Interviewer: How does a small helical protein grip a site made mostly of loops, where charged side chains, polar groups and a few hydrophobic residues lie side by side? That is the problem posed by this putative tRNA (cytidine(34)-2'-O)-methyltransferase.

The target sequence is MALHVVLFQPEIPANTGNIARTCAATNTALHLIRPLGFSTDDKMLRRAGLDYWEFVNIHYYDSLDHFFQQNQNGDFYYITKFGKRYYTSYDFSDPSKEIFFIFGRETTGLPKELLAENEDRCLRIPMTENVRALNLSNTAAILVYEALRQQSFHGLS

The starting minibinder is NDYEERPLTYEFFVEAMKQIPGYKEYSEELVRRMYDAIYEAYDGEKLSVSTKKLAQLIYDYLLG

Predicted structure:
Amino acid sequence: MALHVVLFQPEIPANTGNIARTCAATNTALHLIRPLGFSTDDKMLRRAGLDYWEFVNIHYYDSLDHFFQQNQNGDFYYITKFGKRYYTSYDFSDPSKEIFFIFGRETTGLPKELLAENEDRCLRIPMTENVRALNLSNTAAILVYEALRQQSFHGLS
Amino acid sequence: NDYEERPLTYEFFVEAMKQIPGYKEYSEELVRRMYDAIYEAYDGEKLSVSTKKLAQLIYDYLLG
């Protein structure tokens, strides 16, 4: 079973680099939906993830439609502060499933129509009232490791 | 004055962004979206912070 992180039009190169590092450490596939807010040669991206980029199975897509067309059998979860379910609410332990965690732009999140069509699969990370938002790379790491926790960290030490 | 608390405005936001490494690499359009995101996330109408605190909020939410 492979975990998948999907970044919809990521804007800040350091975040994508840090997420690539998490994906490398966990054998998680990384999916990037264009446009990207940076070149893949960007210094901030390279600083955060250069040494790990070669170890990550990275896929590129020209649109959300292209992504869904290529991944029709996936189980999709949309990570958003507007989600009504906690990120712990689904079973991520089934080895027959291809699990995709979909994250929006750092500044504007995921498209509203997409979230409205998928309300039962929109998941949030609970936090205190004193913290209004978490950085994209932190949210990706939390979701990946919750799924790994449910899998008892199989293949990792 | 990096310690003086000020209401959040776009001009103040840009001043804080100029102190962040890599600012010149961000398009004006992206900087505007970053401002809007910070404004929404931290209740920008009521936000009054120092330049240093504003830079910290930008890192905490957007830049990592």

Where do the two meet?

Designer: On the binder's second helix, Leu30 rests against the target's Glu11, and Arg33 forms a salt bridge with that same glutamate. Arg33 and Ala37 lie against target Thr107, while Glu40 pairs with target Lys81. On the third helix, Tyr61, Leu62 and Leu63 touch the target's Ala133, Glu106 and Ile12 respectively, and this stretch makes backbone hydrogen bonds to target Asn15 and Asn135.

These structures and all the effects come from comparing computed models, with nothing measured. Each candidate carries one mutation and is judged against the parent sequence, meaning the best design up to that point.

Interviewer: Is binding impaired by Y61H?

Designer: Yes, it is predicted to be severely impaired. The binder's Tyr61 lies against target Ala133 and has a backbone hydrogen bond to Asn135. With histidine, the complex cannot be modelled with confidence. The backbone groups are still available, so the smaller, more polar ring may be a poor substitute against the target's loop.

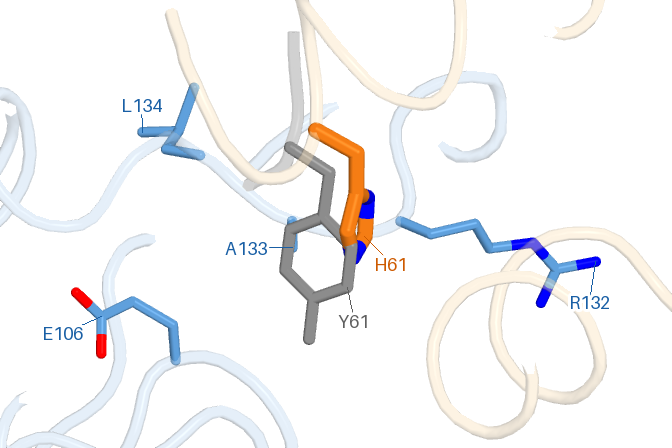
Y61H beside target Glu106, Arg132, Ala133 and Leu134, with the old side chain gray, the new one orange and target residues blue. Dashes in these pictures mark polar contacts in a single prediction; the discussion ignores those that don't recur across predictions.

Interviewer: Could you check whether M34N gives the target a stronger partner than the parent sequence?

Designer: A far weaker one, by prediction. Met34, on the binder's second helix, only grazes target Thr107, yet asparagine leaves no reliable binding arrangement. So light a contact hardly explains the loss. Methionine may also help hold the binder's helices together.

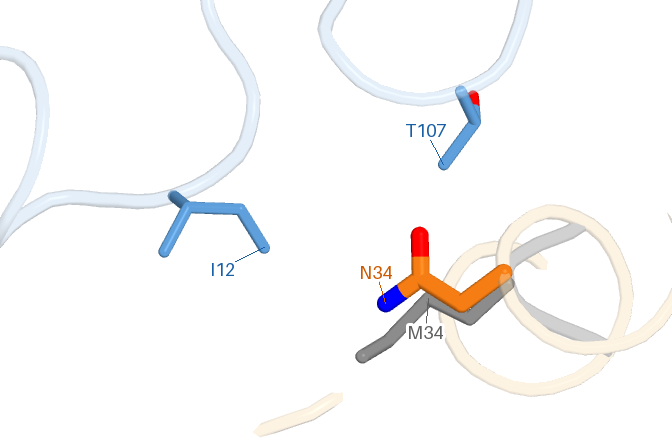
M34N, overlaid on the parent's pose, near target Ile12 and Thr107.

Interviewer: Should I expect M34I to leave binding intact, or change it?

Designer: Expect a large change for the worse. The light touch on target Thr107 gives way to an uncertain placement of the binder, even though isoleucine is hydrophobic. Methionine's unbranched, flexible shape may matter as much as its greasiness.

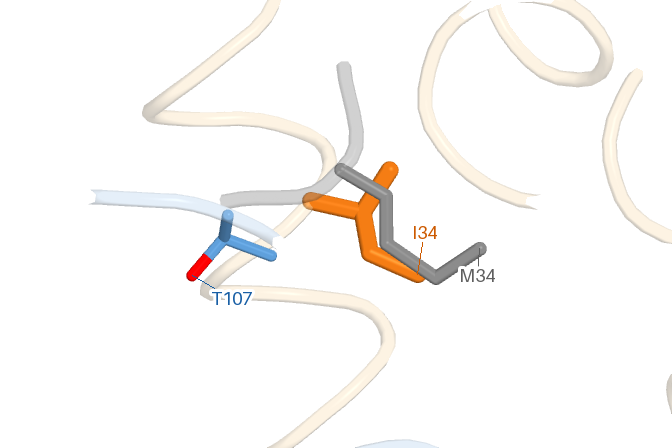
M34I next to target Thr107.

Interviewer: What's the binding outcome of R33N?

Designer: A predicted improvement. The binder gives up Arg33's salt bridge to target Glu11, but Asn33 keeps the contact with Thr107 and adds Thr108. Its neighbor Met34 now settles against Thr107 too. I infer that a compact amide lets this helix fit the threonine loop better, while an exposed salt bridge, competing with water, may be worth little. R33N joins the parent sequence.

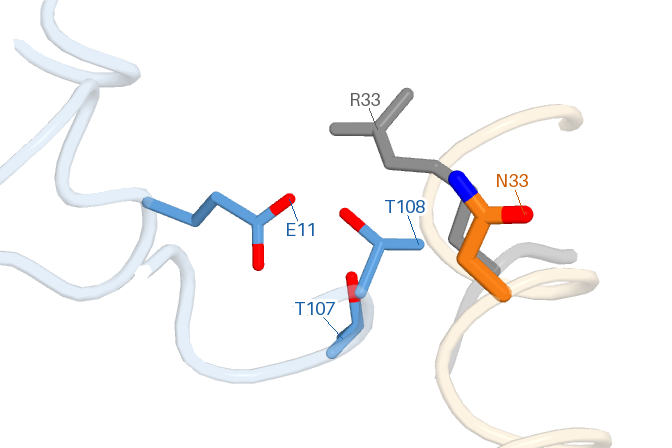
R33N with target Glu11, Thr107 and Thr108.

Interviewer: Is the L30F candidate a poorer binder than that new parent?

Designer: Yes, much poorer in the prediction. Leu30 sits against target Glu11 from the binder's second helix, and phenylalanine yields no trustworthy complex. Its broad, rigid ring may need more room than this spot offers.

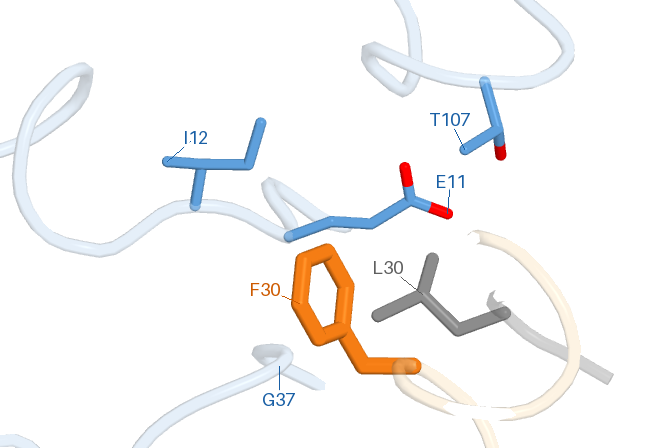
L30F among target Glu11, Ile12, Gly37 and Thr107.

Interviewer: I'm worried L62Q might wreck binding. Should I be?

Designer: Yes, binding is predicted to worsen sharply. In the current parent, Leu62 on the third helix contacts target Glu106 and makes a backbone hydrogen bond to Asn15. With glutamine, the binder has no dependable position. An amide here may have to shed water without finding good hydrogen-bond partners in return.

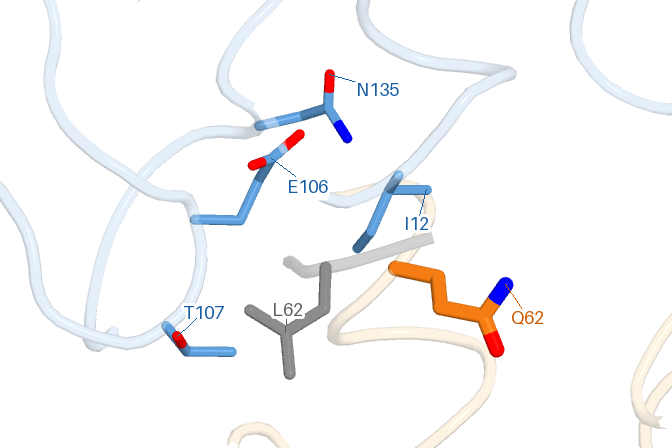
L62Q with target Ile12, Glu106, Thr107 and Asn135.

Interviewer: Does L62V impair binding?

Designer: Yes, heavily, according to the model. Valine keeps the position nonpolar, but no convincing interface emerges to replace Leu62's contacts with target Glu106 and Asn15. Being one carbon smaller, it may leave the space underfilled.

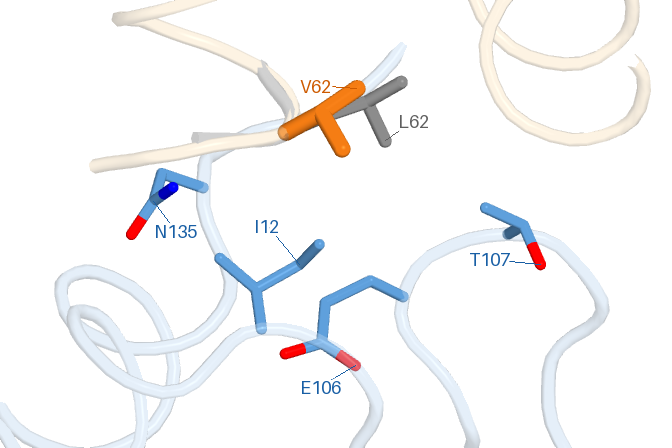
L62V with target Ile12, Glu106, Thr107 and Asn135.

Interviewer: Would L63F give the target a stronger partner than the parent sequence?

Designer: No, a much weaker one is predicted. Leu63, near the binder's C terminus, makes a hydrophobic contact with target Ile12, and the phenylalanine candidate cannot be placed reliably. The ring is nonpolar enough, so its size or flatness is the likelier problem.

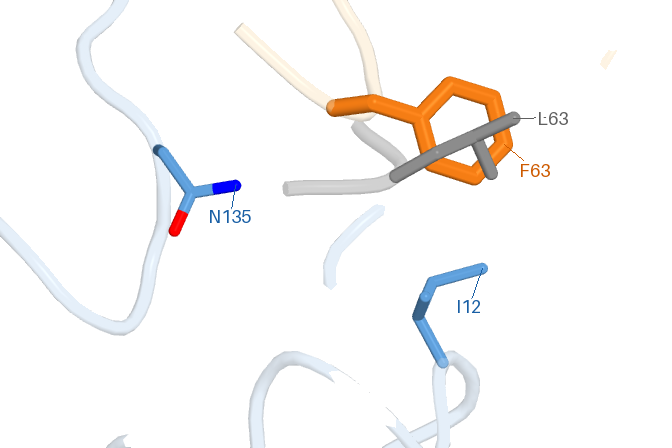
L63F beside target Ile12 and Asn135.

Interviewer: Should G64N leave binding as it is, or change it?

Designer: The prediction is a steep change for the worse. Gly64, the binder's terminal residue just past the third helix, only brushes target Asn15 and Asn135. Asparagine might seem a natural partner for those amides, but the modelled complex becomes uncertain. Perhaps there is no room for a side chain so close to the backbone hydrogen bonds.

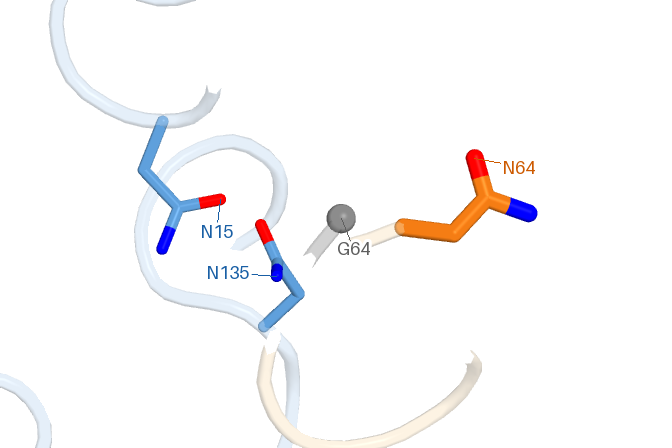
G64N near target Asn15 and Asn135.

Interviewer: What does A37S do to binding?

Designer: It brings a predicted reduction. Like Ala37, the binder's Ser37 lies against target Thr107, and it even adds a hydrogen bond to that residue's backbone. The bond apparently fails to repay its costs, which could include stripping water from the hydroxyl and serine's weaker preference for helices.

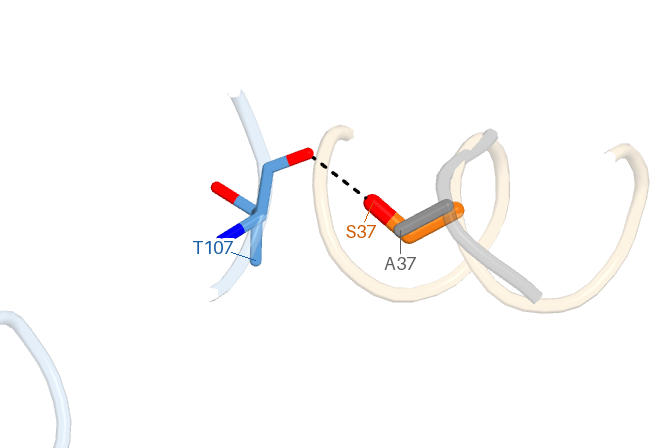
A37S against target Thr107.

Interviewer: Is the M34W candidate a poorer binder than the parent sequence?

Designer: Yes, it is computed to be far poorer. Met34 has rested against target Thr107 since R33N, whereas tryptophan gives no credible bound arrangement. Its bulky double ring probably cannot fit where a slender chain does.

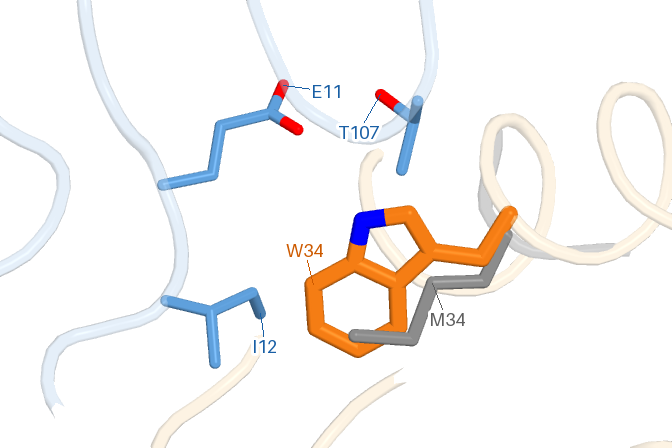
M34W, overlaid on the parent's pose, with target Glu11, Ile12 and Thr107.

Interviewer: Should I worry that Y42A might ruin binding?

Designer: Yes, a major loss is predicted. Tyr42, on the binder's second helix, makes only glancing contact with target Val131 and Ala133, yet alanine leaves the binder's placement in doubt. Those contacts don't account for so large an effect. The ring may be supporting the binder's own fold.

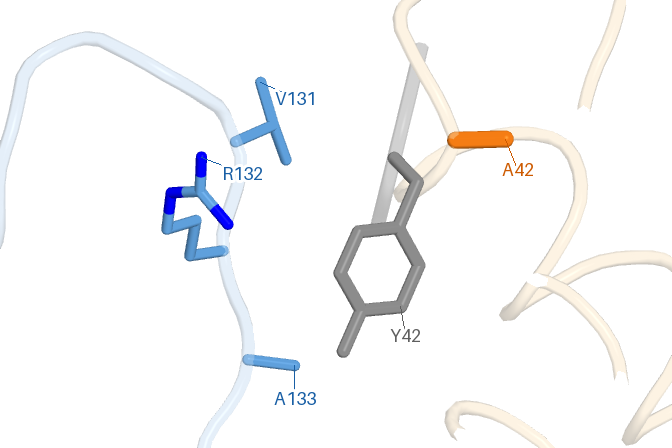
Y42A, overlaid on the parent's pose, near target Val131, Arg132 and Ala133.

Interviewer: Is binding impaired by L63M?

Designer: Yes, the predicted damage is large. Methionine is close to leucine in size, but the binder's contact with target Ile12 gives way to an unreliable model. Taken with the phenylalanine result, this suggests that position 63 depends on leucine's particular branched shape.

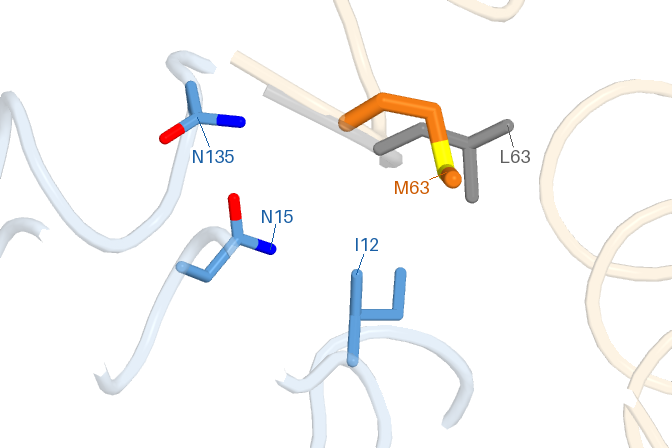
L63M with target Ile12, Asn15 and Asn135.

Interviewer: Could you check whether L62I makes a stronger partner for the target than the parent does?

Designer: Yes, a stronger one is predicted. Where Leu62 touches target Glu106, Ile62 lies against Ile12 and Thr107. It keeps the backbone hydrogen bond to Asn15 and regains one to Asn135, which the starting design also has. Moving the branch seems to direct the same nonpolar bulk toward better-suited neighbors. Valine branches in the same place but may lack the reach, and glutamine is polar. The parent sequence now carries R33N and L62I.

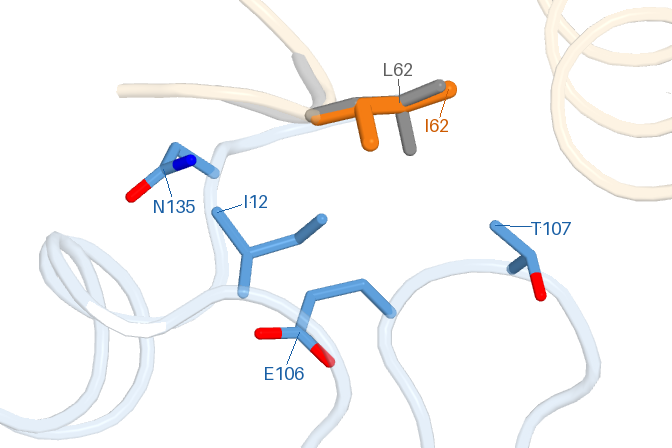
L62I with target Ile12, Glu106, Thr107 and Asn135.

Interviewer: Should I expect N33T to preserve binding, or shift it?

Designer: Expect it to shift far downward. The binder's Asn33 contacts target Thr107 and Thr108, while threonine produces no well-supported complex. Both are small and polar, but threonine branches right beside the backbone, which may suit neither the helix nor the fit against this loop.

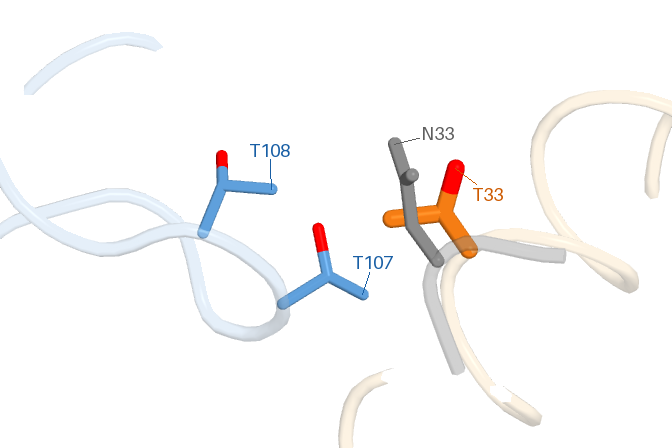
N33T beside target Thr107 and Thr108.

Interviewer: What's the outcome for binding with Y61S?

Designer: A large predicted reduction. In this parent, Tyr61 lies against target Ala133 and Leu134 and has its backbone hydrogen bond to Asn135. Ser61 scarcely reaches any of them. Elsewhere on the binder, Tyr42 picks up target Arg132, but Ile62 loses Thr107. As with histidine, it seems the full tyrosine side chain is needed to seat this end of the helix.

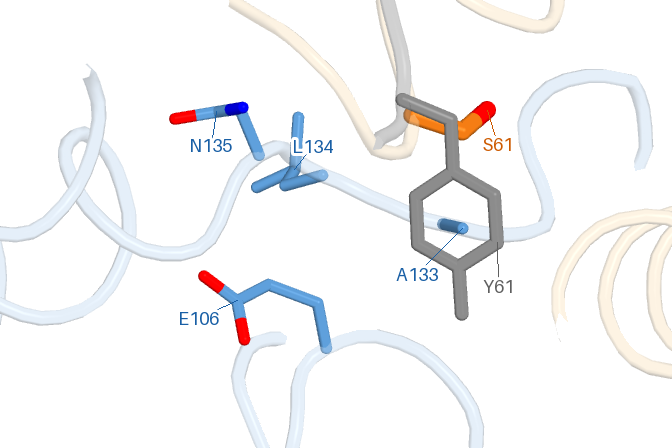
Y61S with target Glu106, Ala133, Leu134 and Asn135.

Interviewer: Does N33G make a poorer binder than the parent sequence?

Designer: Yes, a poorer one in the model. The binder's Gly33 loses target Thr108 and only skims Thr107, and Ile62 also loses its contact with Thr107. Shrinking Arg33 therefore seems to be only part of asparagine's benefit, since a side chain is still useful against the loop. Glycine may also loosen the helix.

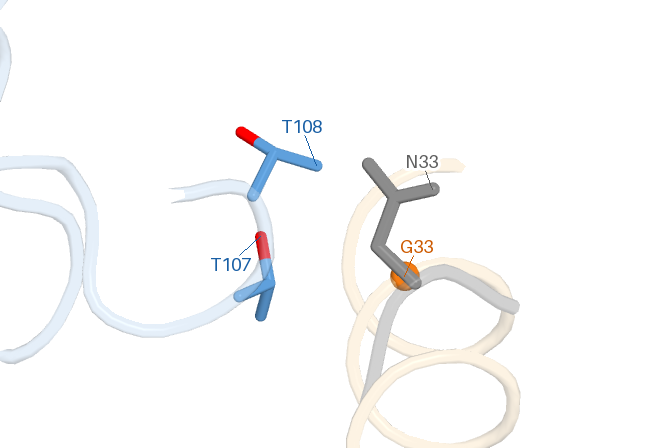
N33G near target Thr107 and Thr108.

Interviewer: I'm concerned N33L might spoil binding. Should I be?

Designer: Yes, binding is predicted to decline. Leu33 touches target Thr107 and Thr108 just as Asn33 does, but the binder's Met34 and Ile62 both lose Thr107. Leucine may hold the loop a little differently from a flat, polar amide, so the cost appears at other positions.

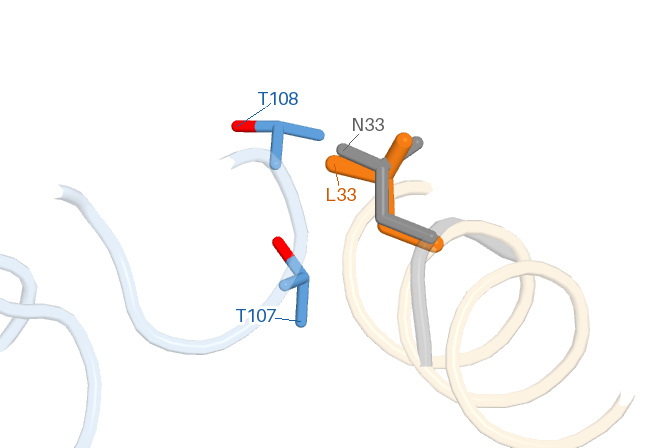
N33L against target Thr107 and Thr108.

Interviewer: Does binding suffer with M34L?

Designer: Yes, it is predicted to suffer greatly. The binder's Met34 rests on target Thr107, and even this conservative swap leaves the complex uncertain. Asparagine, isoleucine, tryptophan and leucine all fare badly here, which points to a need for a long, pliable, nonpolar chain, though the contacts alone don't establish why.

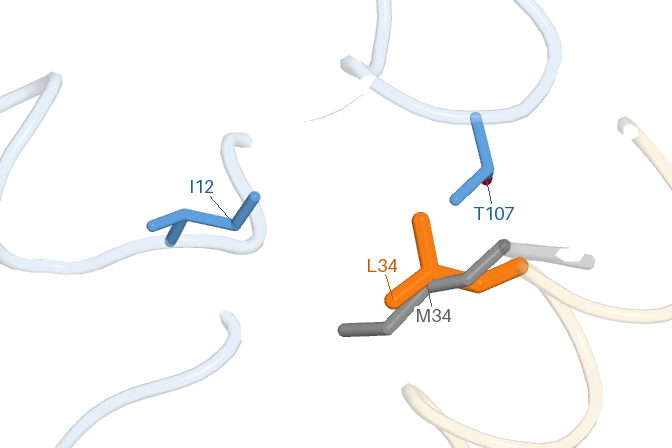
M34L with target Ile12 and Thr107.

Interviewer: Which design comes out best overall?

Designer: The one carrying R33N and L62I. It is predicted to bind better than the starting design, and its interface is modelled with confidence.

Its sequence is NDYEERPLTYEFFVEAMKQIPGYKEYSEELVRNMYDAIYEAYDGEKLSVSTKKLAQLIYDYILG

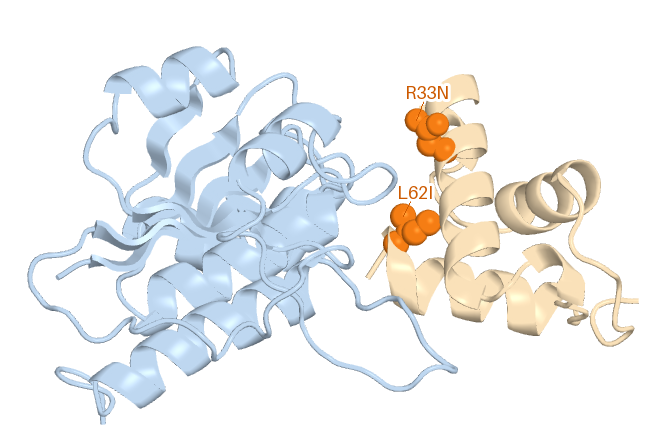
The whole final complex, with the target pale blue, the binder pale orange and the side chains changed by R33N and L62I as orange spheres.

Interviewer: So what does this target want from a binder?

Designer: The predictions favor a close fit around the target's Thr107. On the binder, that means a compact amide at position 33 that also reaches Thr108, a flexible methionine at 34, a small nonpolar alanine at 37 and an isoleucine at 62. Ile62 and Leu63 together cover target Ile12. Tyr61 supplies a large aromatic surface against Ala133 and Leu134, while backbone hydrogen bonds tie positions 61 and 62 to Asn135, and 62 to Asn15. Leu30 stays against target Glu11, and Glu40 keeps its salt bridge to Lys81, although no candidate tests that pair.

The predictions argue against larger rings at binder positions 30, 34 and 63, against polar replacements at 34, 37 and 62, and against shrinking Tyr61. They also favor keeping Tyr42 and Gly64, despite how lightly those touch the target. Above all, they favor matching shape over collecting polar bonds: the design improves when it gives up the salt bridge at 33, worsens when it gains a hydrogen bond at 37, and responds very differently to similar hydrophobic side chains.